# Reshaping a minibinder against a twin-arginine translocation signal protein

The target is an Oceanospirillaceae protein annotated as a twin-arginine translocation pathway signal, possibly just one domain of it.

Target sequence: MEINRRRFCRLLGSAMLLPSLALAADYDSPSAEPMFASAARDSAGQFHLYLIGQQGEVLLDHPLPGRAHHTEAHPHLPLLACIARRPGNFIDLVDYRQQRLVKRITAGSGRHFFGHGIFSEDGRWLITTENEIESGQGRVVIRALETNYSIIADYPSYGTGPHELIQQPGSPILTVANGGILTHPDHGREKLNLDSMQPSLLRLNLHSGERLEQQQLPAHLHQLSIRHIDTNRQGSTVIALQDQAGKGHNRPLVAVHHPGQPIELLQAPQAVYLAMKGYCGSARFDHSGRFAAVSAPRGNLISFWDLHENRFISAIKSRDGCGLAATGNSAEFIISAGTGHCLRHNLKQGTTKRLPSTMATAWDNHLATLSF

Starting minibinder: MTEEEQAFAREQFRAYLRRQGLELTPNDRDALPIRAGFLREILERHPGLSDRQADRVGLHLNSAFRRVFAEARAQ

Modelled complex:
Amino acid sequence: MEINRRRFCRLLGSAMLLPSLALAADYDSPSAEPMFASAARDSAGQFHLYLIGQQGEVLLDHPLPGRAHHTEAHPHLPLLACIARRPGNFIDLVDYRQQRLVKRITAGSGRHFFGHGIFSEDGRWLITTENEIESGQGRVVIRALETNYSIIADYPSYGTGPHELIQQPGSPILTVANGGILTHPDHGREKLNLDSMQPSLLRLNLHSGERLEQQQLPAHLHQLSIRHIDTNRQGSTVIALQDQAGKGHNRPLVAVHHPGQPIELLQAPQAVYLAMKGYCGSARFDHSGRFAAVSAPRGNLISFWDLHENRFISAIKSRDGCGLAATGNSAEFIISAGTGHCLRHNLKQGTTKRLPSTMATAWDNHLATLSF
Amino acid sequence: MTEEEQAFAREQFRAYLRRQGLELTPNDRDALPIRAGFLREILERHPGLSDRQADRVGLHLNSAFRRVFAEARAQ
């Protein structure tokens, strides 16, 4: 009998030689609901970062100085990063076991955040998309945890208005969504360059800042802003688009990029794209990296896609549903809504369950699930 | 940073690499860990720096780091 097989089973926490056979029934029991974190606004209009336990209980209530957008969990430490939505200028780093603010980071002089940031997979780096305000150039900024979040690298995003970024699992590759829209704080949220905007999907080496690949949509679709993305282990990217061209266009709003290929706009029934109302708010792969969900909160719609077959699967209604996260199960997603409801949807079973809720709150557009 | 300041920063970084017994390779995976070690050493020698000042040190070194790695790749 091969000793590596017995050790391997124990390391994975799967069926053990002795207790695993009977007690693996406990291991195979229906999984509890995932823990998740997201920014929210309460009924009094105050902003919070919440961590919700498996039974819907509040495990963390951290007051925020303003509206936050993206929440990211550290891969190893009991740490959440919560990034401000403009005009806010903060990243709150919160230890959720001690329930303490560890640090509040502000963007440097002449810079602002775009509401998105991640921890690197090894947990050593905090990585943000930022605007160099005077030039309008997008930046990718890396802060080292070991130097108390001092800036250690500052790369171009090779575009304008970078928003969401993701590290490809198991690699040093960052995928960055350049939205292509120029704004300036002196003009509020006014969009300054719609007629000439050039959104792009960038792949960048984390360690050197080297541009590895940069893709654009076809020229006639240059007003589909690339904002929200997710990547899988194979390096494929699901892309949620926002149409800046105006009403009356039934343009595809979901795309895929496979490394070395042009971006492909995914086909779906015209009614599905029309129902999205020109706005997709989040995109996430499932646990397997094959299936993706894309939210269209203005259309109360969540769409589901097979990225191996490059095709539409189905859609469900979810009033003001926007935030998306994978669970530990293949073909399964958590959906959070600005109405305060959260859903768990499983594509293979065709089931949707409402998660337990113990509070009235309006969830922001992104959430993170936590691993134990 | 002036060119003289950049040249000094590059020489200090190369001296750090020699002291640590580190050789630069084309392998990009080591670039950030090595840079972080150097920045930590600088900041520990200047414990009174504010967050803003520490960020400026990191930004001033950014070009020097890129230049040293570009030269290593060319060899």

The site spans strands carrying W125, I152 and K103 and loops carrying R124, E146, I151 and H207. The binder's helix 2 lies against W125, I152 and H207, while helix 3 runs past I151. The binder has 75 residues, so any higher number belongs to the target.

Every structure and binding verdict here comes from computation rather than experiment. Each round makes replacements in the current lead, initially the starting design, and keeps them only if the variant comes out ahead.

## Round 1: R35E, L43M, D55H

Do R35E, L43M and D55H give this binder better affinity than the current lead has?

Prediction: No, much poorer affinity.

In the lead, R35 on helix 2 hydrogen-bonds to the backbone of target I152, and D55 on helix 3 to that of I151. L43 only grazes T147 and S150. The variant has no reliable placement on the target. Disturbing both backbone bonds may be responsible, but the replacements cannot be judged separately.

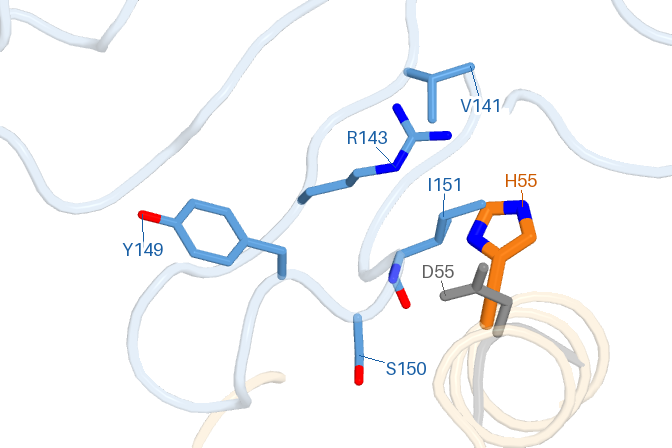
D55H on the lead's pose near target Y149, S150 and I151, with the old side chain gray, the new one orange and target residues blue. Each close-up shows one of several predicted models, with close polar atoms joined by dashes; the text counts only contacts that most of the models share.

## Round 2: P33L, R45K

Would the P33L, R45K variant outcompete the current lead for the target?

Prediction: Yes, plausibly it would.

Like the proline before it, L33 rests against target R124 and W125. Leucine also restores a backbone NH, which may suit helix 2. Position 45 makes no lasting contact either way, so P33L is the likelier contributor, though it is not tested alone. Nearby, binder R29 gains a salt bridge to D122, while L32 loses I142 and L206. This variant becomes the current lead.

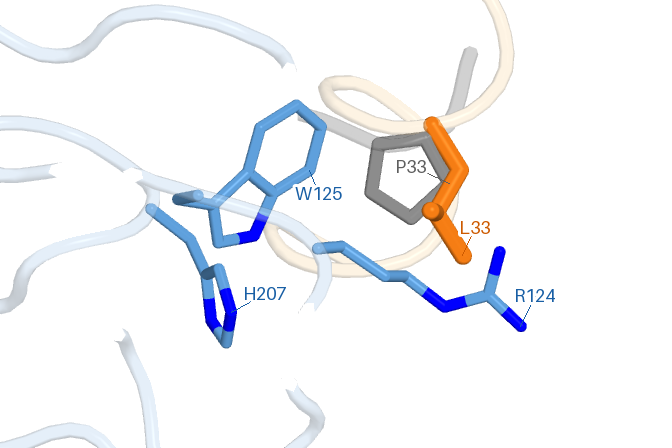
P33L beside target R124, W125 and H207.

## Round 3: R29K, L32Y, G58P

Which way do R29K, L32Y and G58P shift affinity?

Prediction: Downward; affinity likely drops sharply.

The lead's R29 pairs with target D122, L32 nestles against W125, I152 and H207, and G58 brushes I151. No convincing complex emerges for the variant. Proline could distort helix 3, and tyrosine brings a hydroxyl into a largely nonpolar patch, so there is more than one suspect.

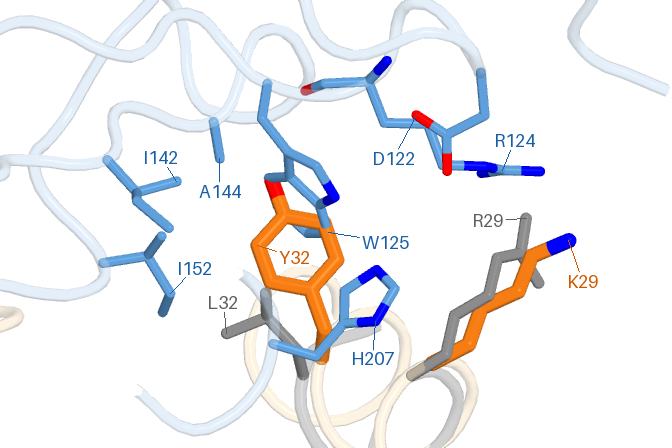
L32Y and R29K on the lead's pose, near target D122, W125, I152 and H207.

## Round 4: R29H, L33Q, D55H

Do R29H, L33Q and D55H improve on the current lead's affinity?

Prediction: No, affinity is much poorer.

H29 still touches target H207 but loses the salt bridge to D122. H55 stays against I151 without the backbone hydrogen bond. Q33 adds a hydrogen bond to R124, and binder N62 finds the I152 backbone, yet these gains apparently cannot cover the losses.

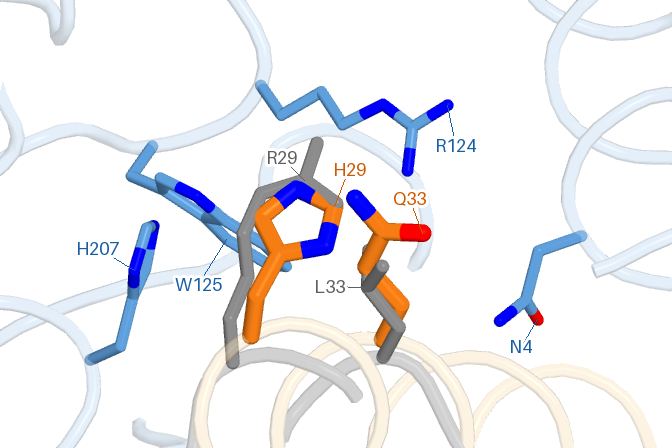
L33Q and R29H near target R124, W125 and H207, with the old binder overlaid on the new pose.

## Round 5: D28H, R29H, R66S

Would a variant with D28H, R29H and R66S outcompete the current lead?

Prediction: No, plausibly it would lose.

D28 and R29 both lean on target H207 in the lead, whereas the two histidines scarcely reach it. The D122 salt bridge disappears, and the short S66 on helix 3 gives up arginine's hydrogen bond to the S208 backbone. The binder shifts, perhaps because its hold on this edge of the site has loosened.

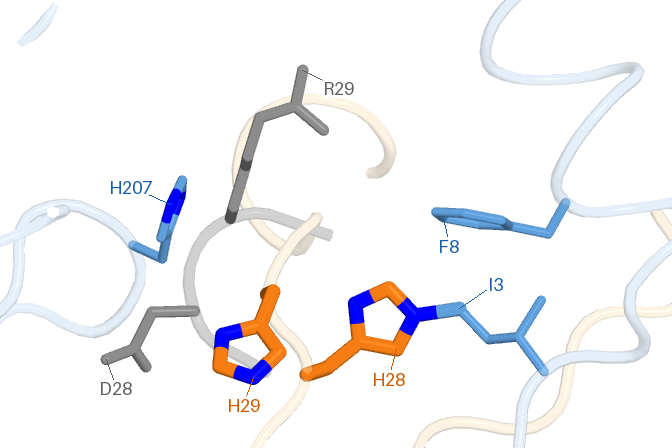
D28H and R29H near target H207, with the old binder overlaid on the new pose.

## Round 6: R29V, L32R, R35K

In which direction do R29V, L32R and R35K move affinity?

Prediction: Downward, and likely by a lot.

The variant's position on the target is unresolved. Valine cannot reproduce R29's salt bridge, and lysine may not match R35's hydrogen bond to I152. L32R also puts a charge where leucine covers W125 and I152, which is probably costly.

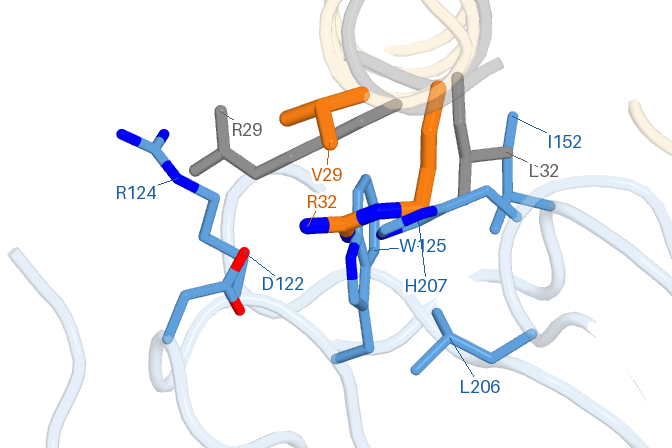
L32R and R29V on the lead's pose, near target D122, W125 and I152.

## Round 7: A36R, R40E

Do A36R and R40E give the binder better affinity than the current lead has?

Prediction: No, far poorer affinity.

Both positions face target E146 from helix 2. The small A36 also fits against W125, while R40 forms a salt bridge with E146. No dependable pose is found for the variant. Arginine may be too bulky at 36, and glutamate at 40 would turn attraction into repulsion.

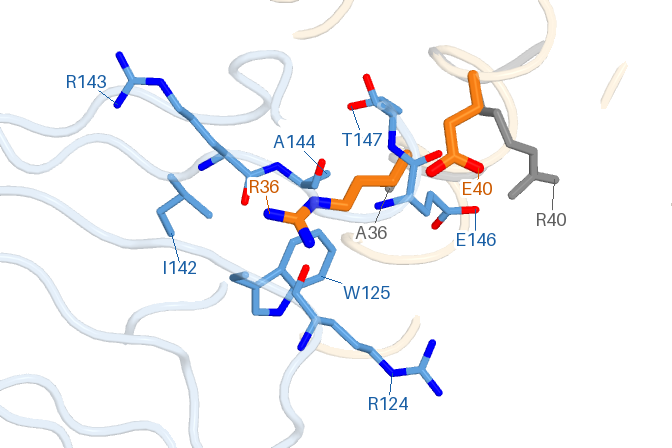
A36R and R40E on the lead's pose, near target W125, E146 and T147.

## Round 8: R40I, D55W

Would the R40I, D55W variant beat the current lead to the target?

Prediction: No, plausibly it would lose badly.

Two polar contacts give way to hydrophobic bulk. Isoleucine cannot pair with target E146, and tryptophan is an unlikely substitute for aspartate at the I151 backbone. The variant finds no clear docking position, suggesting that extra nonpolar surface does not make up for these interactions.

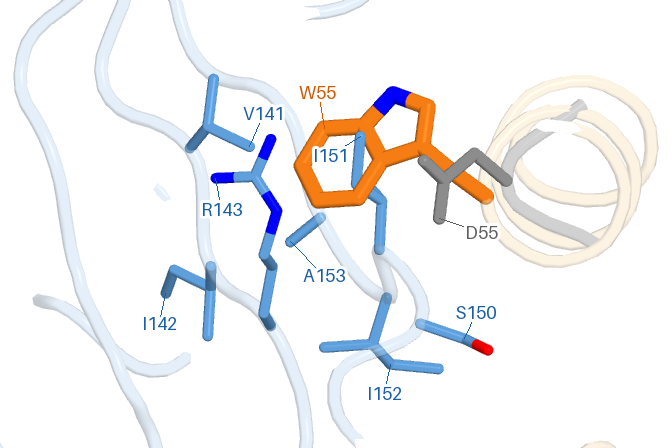
D55W on the lead's pose, near target R143, S150 and I151.

## Round 9: R29Q, D51E

Which way does affinity go with R29Q and D51E?

Prediction: Downward; affinity likely drops.

E51 on helix 3 preserves aspartate's salt bridge to target K103. The neutral Q29, however, loses D122 and hardly touches H207. Binder D28 also leaves H207, and R35 loses its backbone bond to I152. The contacts point toward R29Q, without isolating it.

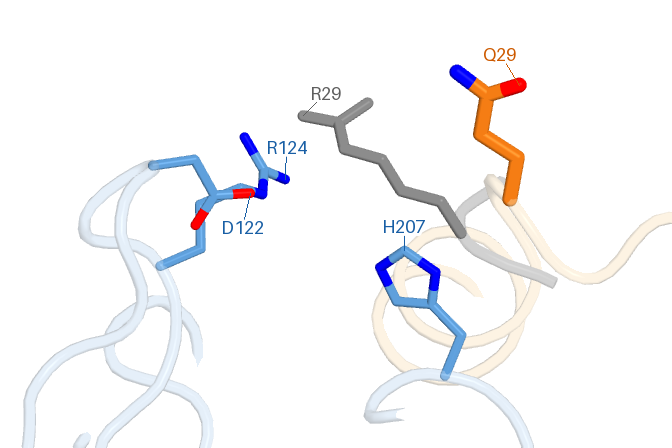
R29Q beside target D122, R124 and H207.

## Round 10: G37Y, D55V

Do G37Y and D55V bring better affinity than the current lead's?

Prediction: No, much poorer affinity.

G37 on helix 2 only skims target E146, and a tyrosine there may crowd the loop. Valine at 55 has no side-chain atom that can hydrogen-bond to I151. With no trustworthy pose for the variant, both explanations remain inferences.

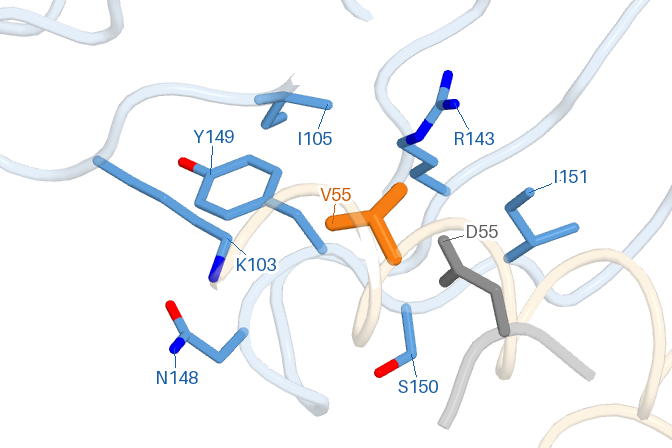
D55V on the lead's pose, near target Y149, S150 and I151.

## Round 11: D28N, A36E, D55T

Would the D28N, A36E, D55T variant outcompete the current lead?

Prediction: No, plausibly it would fall far behind.

Again, no binding mode stands out. D28N looks a mild change beside target H207 and S208, but A36E places a larger, acidic side chain next to W125 and the acidic E146. Threonine at 55, though polar, may lack aspartate's reach to the I151 backbone.

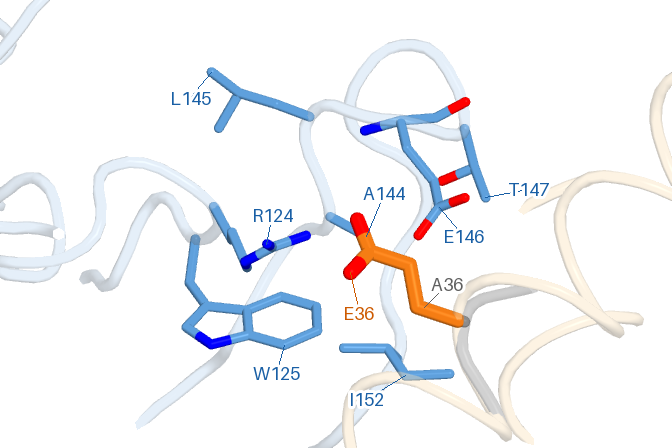
A36E on the lead's pose, near target W125, E146 and T147.

## Round 12: L32F, R35F, L39F

In which direction do L32F, R35F and L39F shift affinity?

Prediction: Upward; affinity likely rises substantially.

These positions line one face of helix 2. F32 keeps leucine's contacts with target W125, I152 and H207 and adds A153. F35 trades arginine's backbone hydrogen bond for packing against I152. F39 retains T147 and I152 and extends to S150 and I151. Binder R40 and L43 also settle against T147.

Together, the rings seem to cover the nonpolar patch around I152 more fully, though no single one can take the credit. The gain comes despite the loss of R29's salt bridge to D122, so neither that bridge nor R35's bond appears indispensable. This variant becomes the current lead.

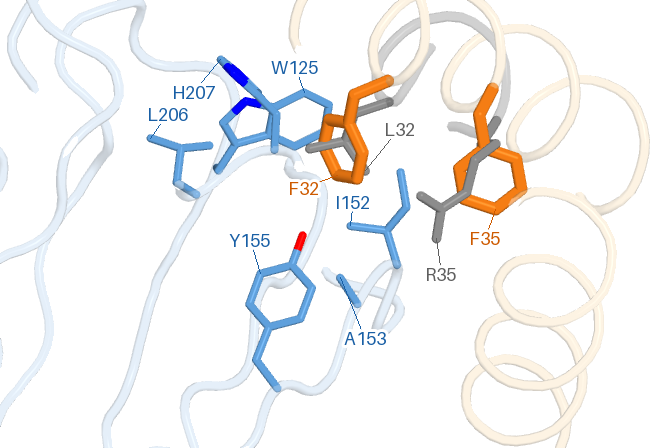
L32F and R35F beside target W125, I152, A153 and H207.

## Round 13: F32I, F35A

Do F32I and F35A give better affinity than the current lead has?

Prediction: No, far poorer affinity.

With smaller side chains in place of both rings, the binder docks differently. I32 now meets target G123, R124 and E146, and A35 meets E146. Neither touches I152, suggesting that the larger side chains help hold helix 2 over that patch.

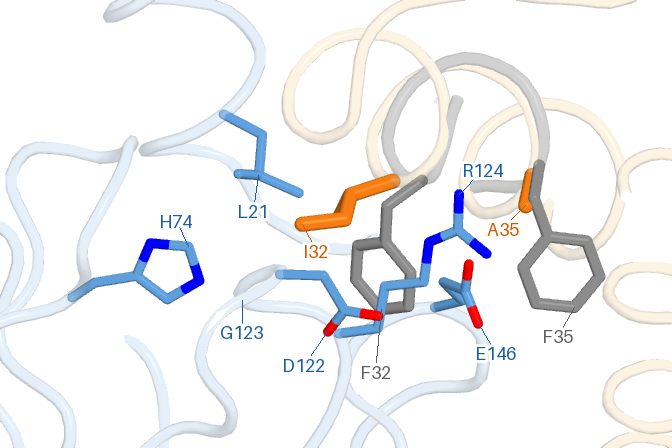
F32I and F35A near target G123, R124 and E146, with the old binder overlaid on the new pose.

## Round 14: R52Q, D55M

Would the R52Q, D55M variant win out over the current lead?

Prediction: No, plausibly it would lose by a wide margin.

The variant cannot be placed with confidence. In the lead, R52 on helix 3 only brushes target G108 and S109, while D55 still bonds to the I151 backbone. Methionine is poorly equipped for that bond, making D55M the likelier cause.

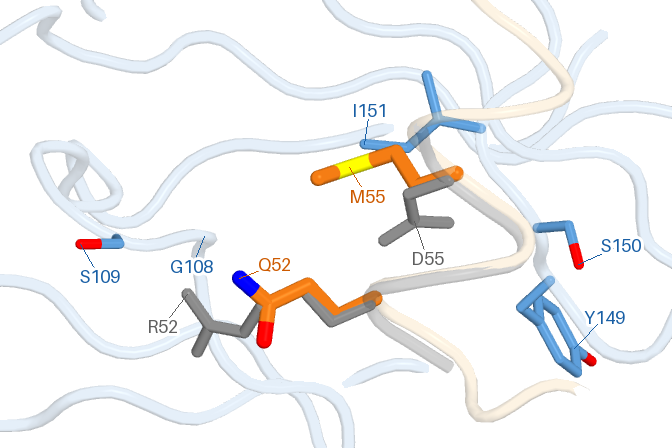
D55M and R52Q on the lead's pose, near target G108, S109 and I151.

## Round 15: F35M, R40E, L59F

Which way do F35M, R40E and L59F move affinity?

Prediction: Downward; affinity likely falls steeply.

No credible pose results. E40 would again face the like-charged target E146. Methionine may cover I152 less well than F35, and phenylalanine may overfill the space where L59 on helix 3 meets I151 and A153.

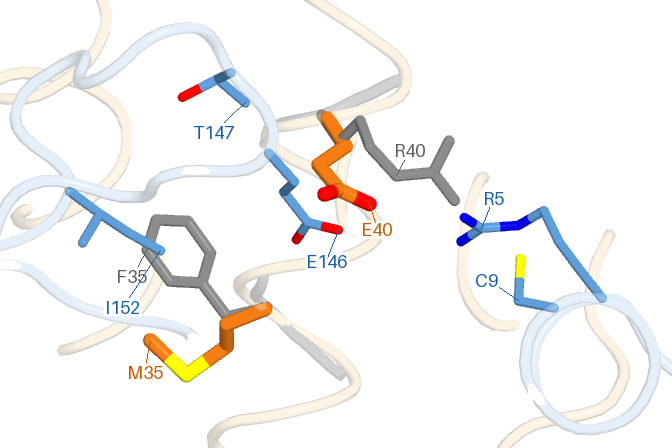
R40E and F35M on the lead's pose, near target E146, T147 and I152.

## Round 16: L33A, N62A

Do L33A and N62A improve affinity over the current lead?

Prediction: No, affinity is much poorer.

L33 lies against target R124, which A33 barely reaches. On helix 3, N62 hydrogen-bonds to the I152 backbone, something alanine's methyl group cannot do. Binder R40 also loses T147. Trimming both side chains probably removes support on either side of the phenylalanine cluster.

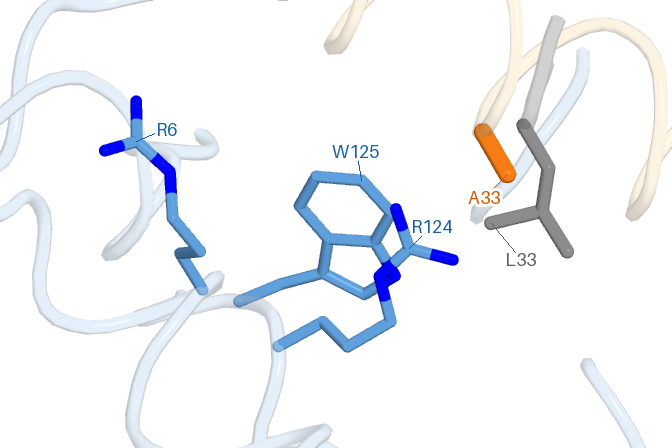
L33A beside target R124 and W125.

## What this target wants from a binder

The best design comes from round 12 and carries L32F, P33L, R35F, L39F and R45K. Its interface is modelled with confidence, and it is predicted to bind far better than the starting design.

Final sequence: MTEEEQAFAREQFRAYLRRQGLELTPNDRDAFLIFAGFFREILEKHPGLSDRQADRVGLHLNSAFRRVFAEARAQ

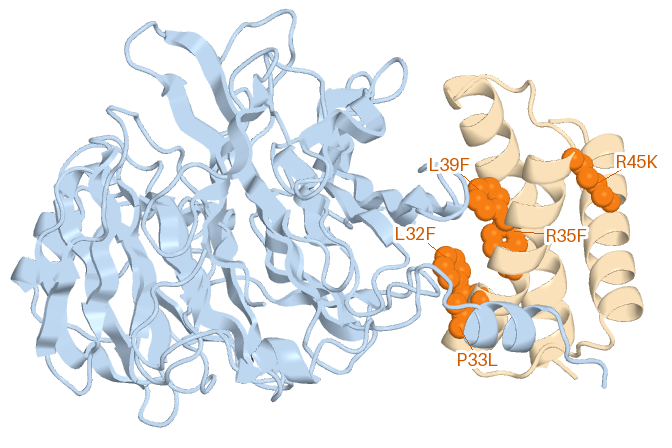
The final complex, with the target pale blue, the binder pale orange and side chains that differ from the start as orange spheres.

The predictions favor a hydrophobic face on helix 2, with phenylalanines at 32, 35 and 39 gathered around target I152 and reaching W125, H207 and I151. Beside them, they favor leucine at 33 against R124 and a small residue at 36 against W125.

Around that core, the favored design keeps R40 paired with E146, an acid at 51 paired with K103, and R29 against H207. On helix 3, D55 and N62 bond to the backbones of I151 and I152, with L59 packing alongside. Every variant that replaces D55, R40 or R29 is predicted to bind worse, although each also carries other changes.

The predictions argue against acids facing E146, charge at 32, bulk at 36 or 37, proline within helix 3, and shrinking the side chains at 32 and 35 together. They favor added aromatic bulk over the I152 patch, provided the polar contacts with E146 and the target backbone on helix 3's side stay in place.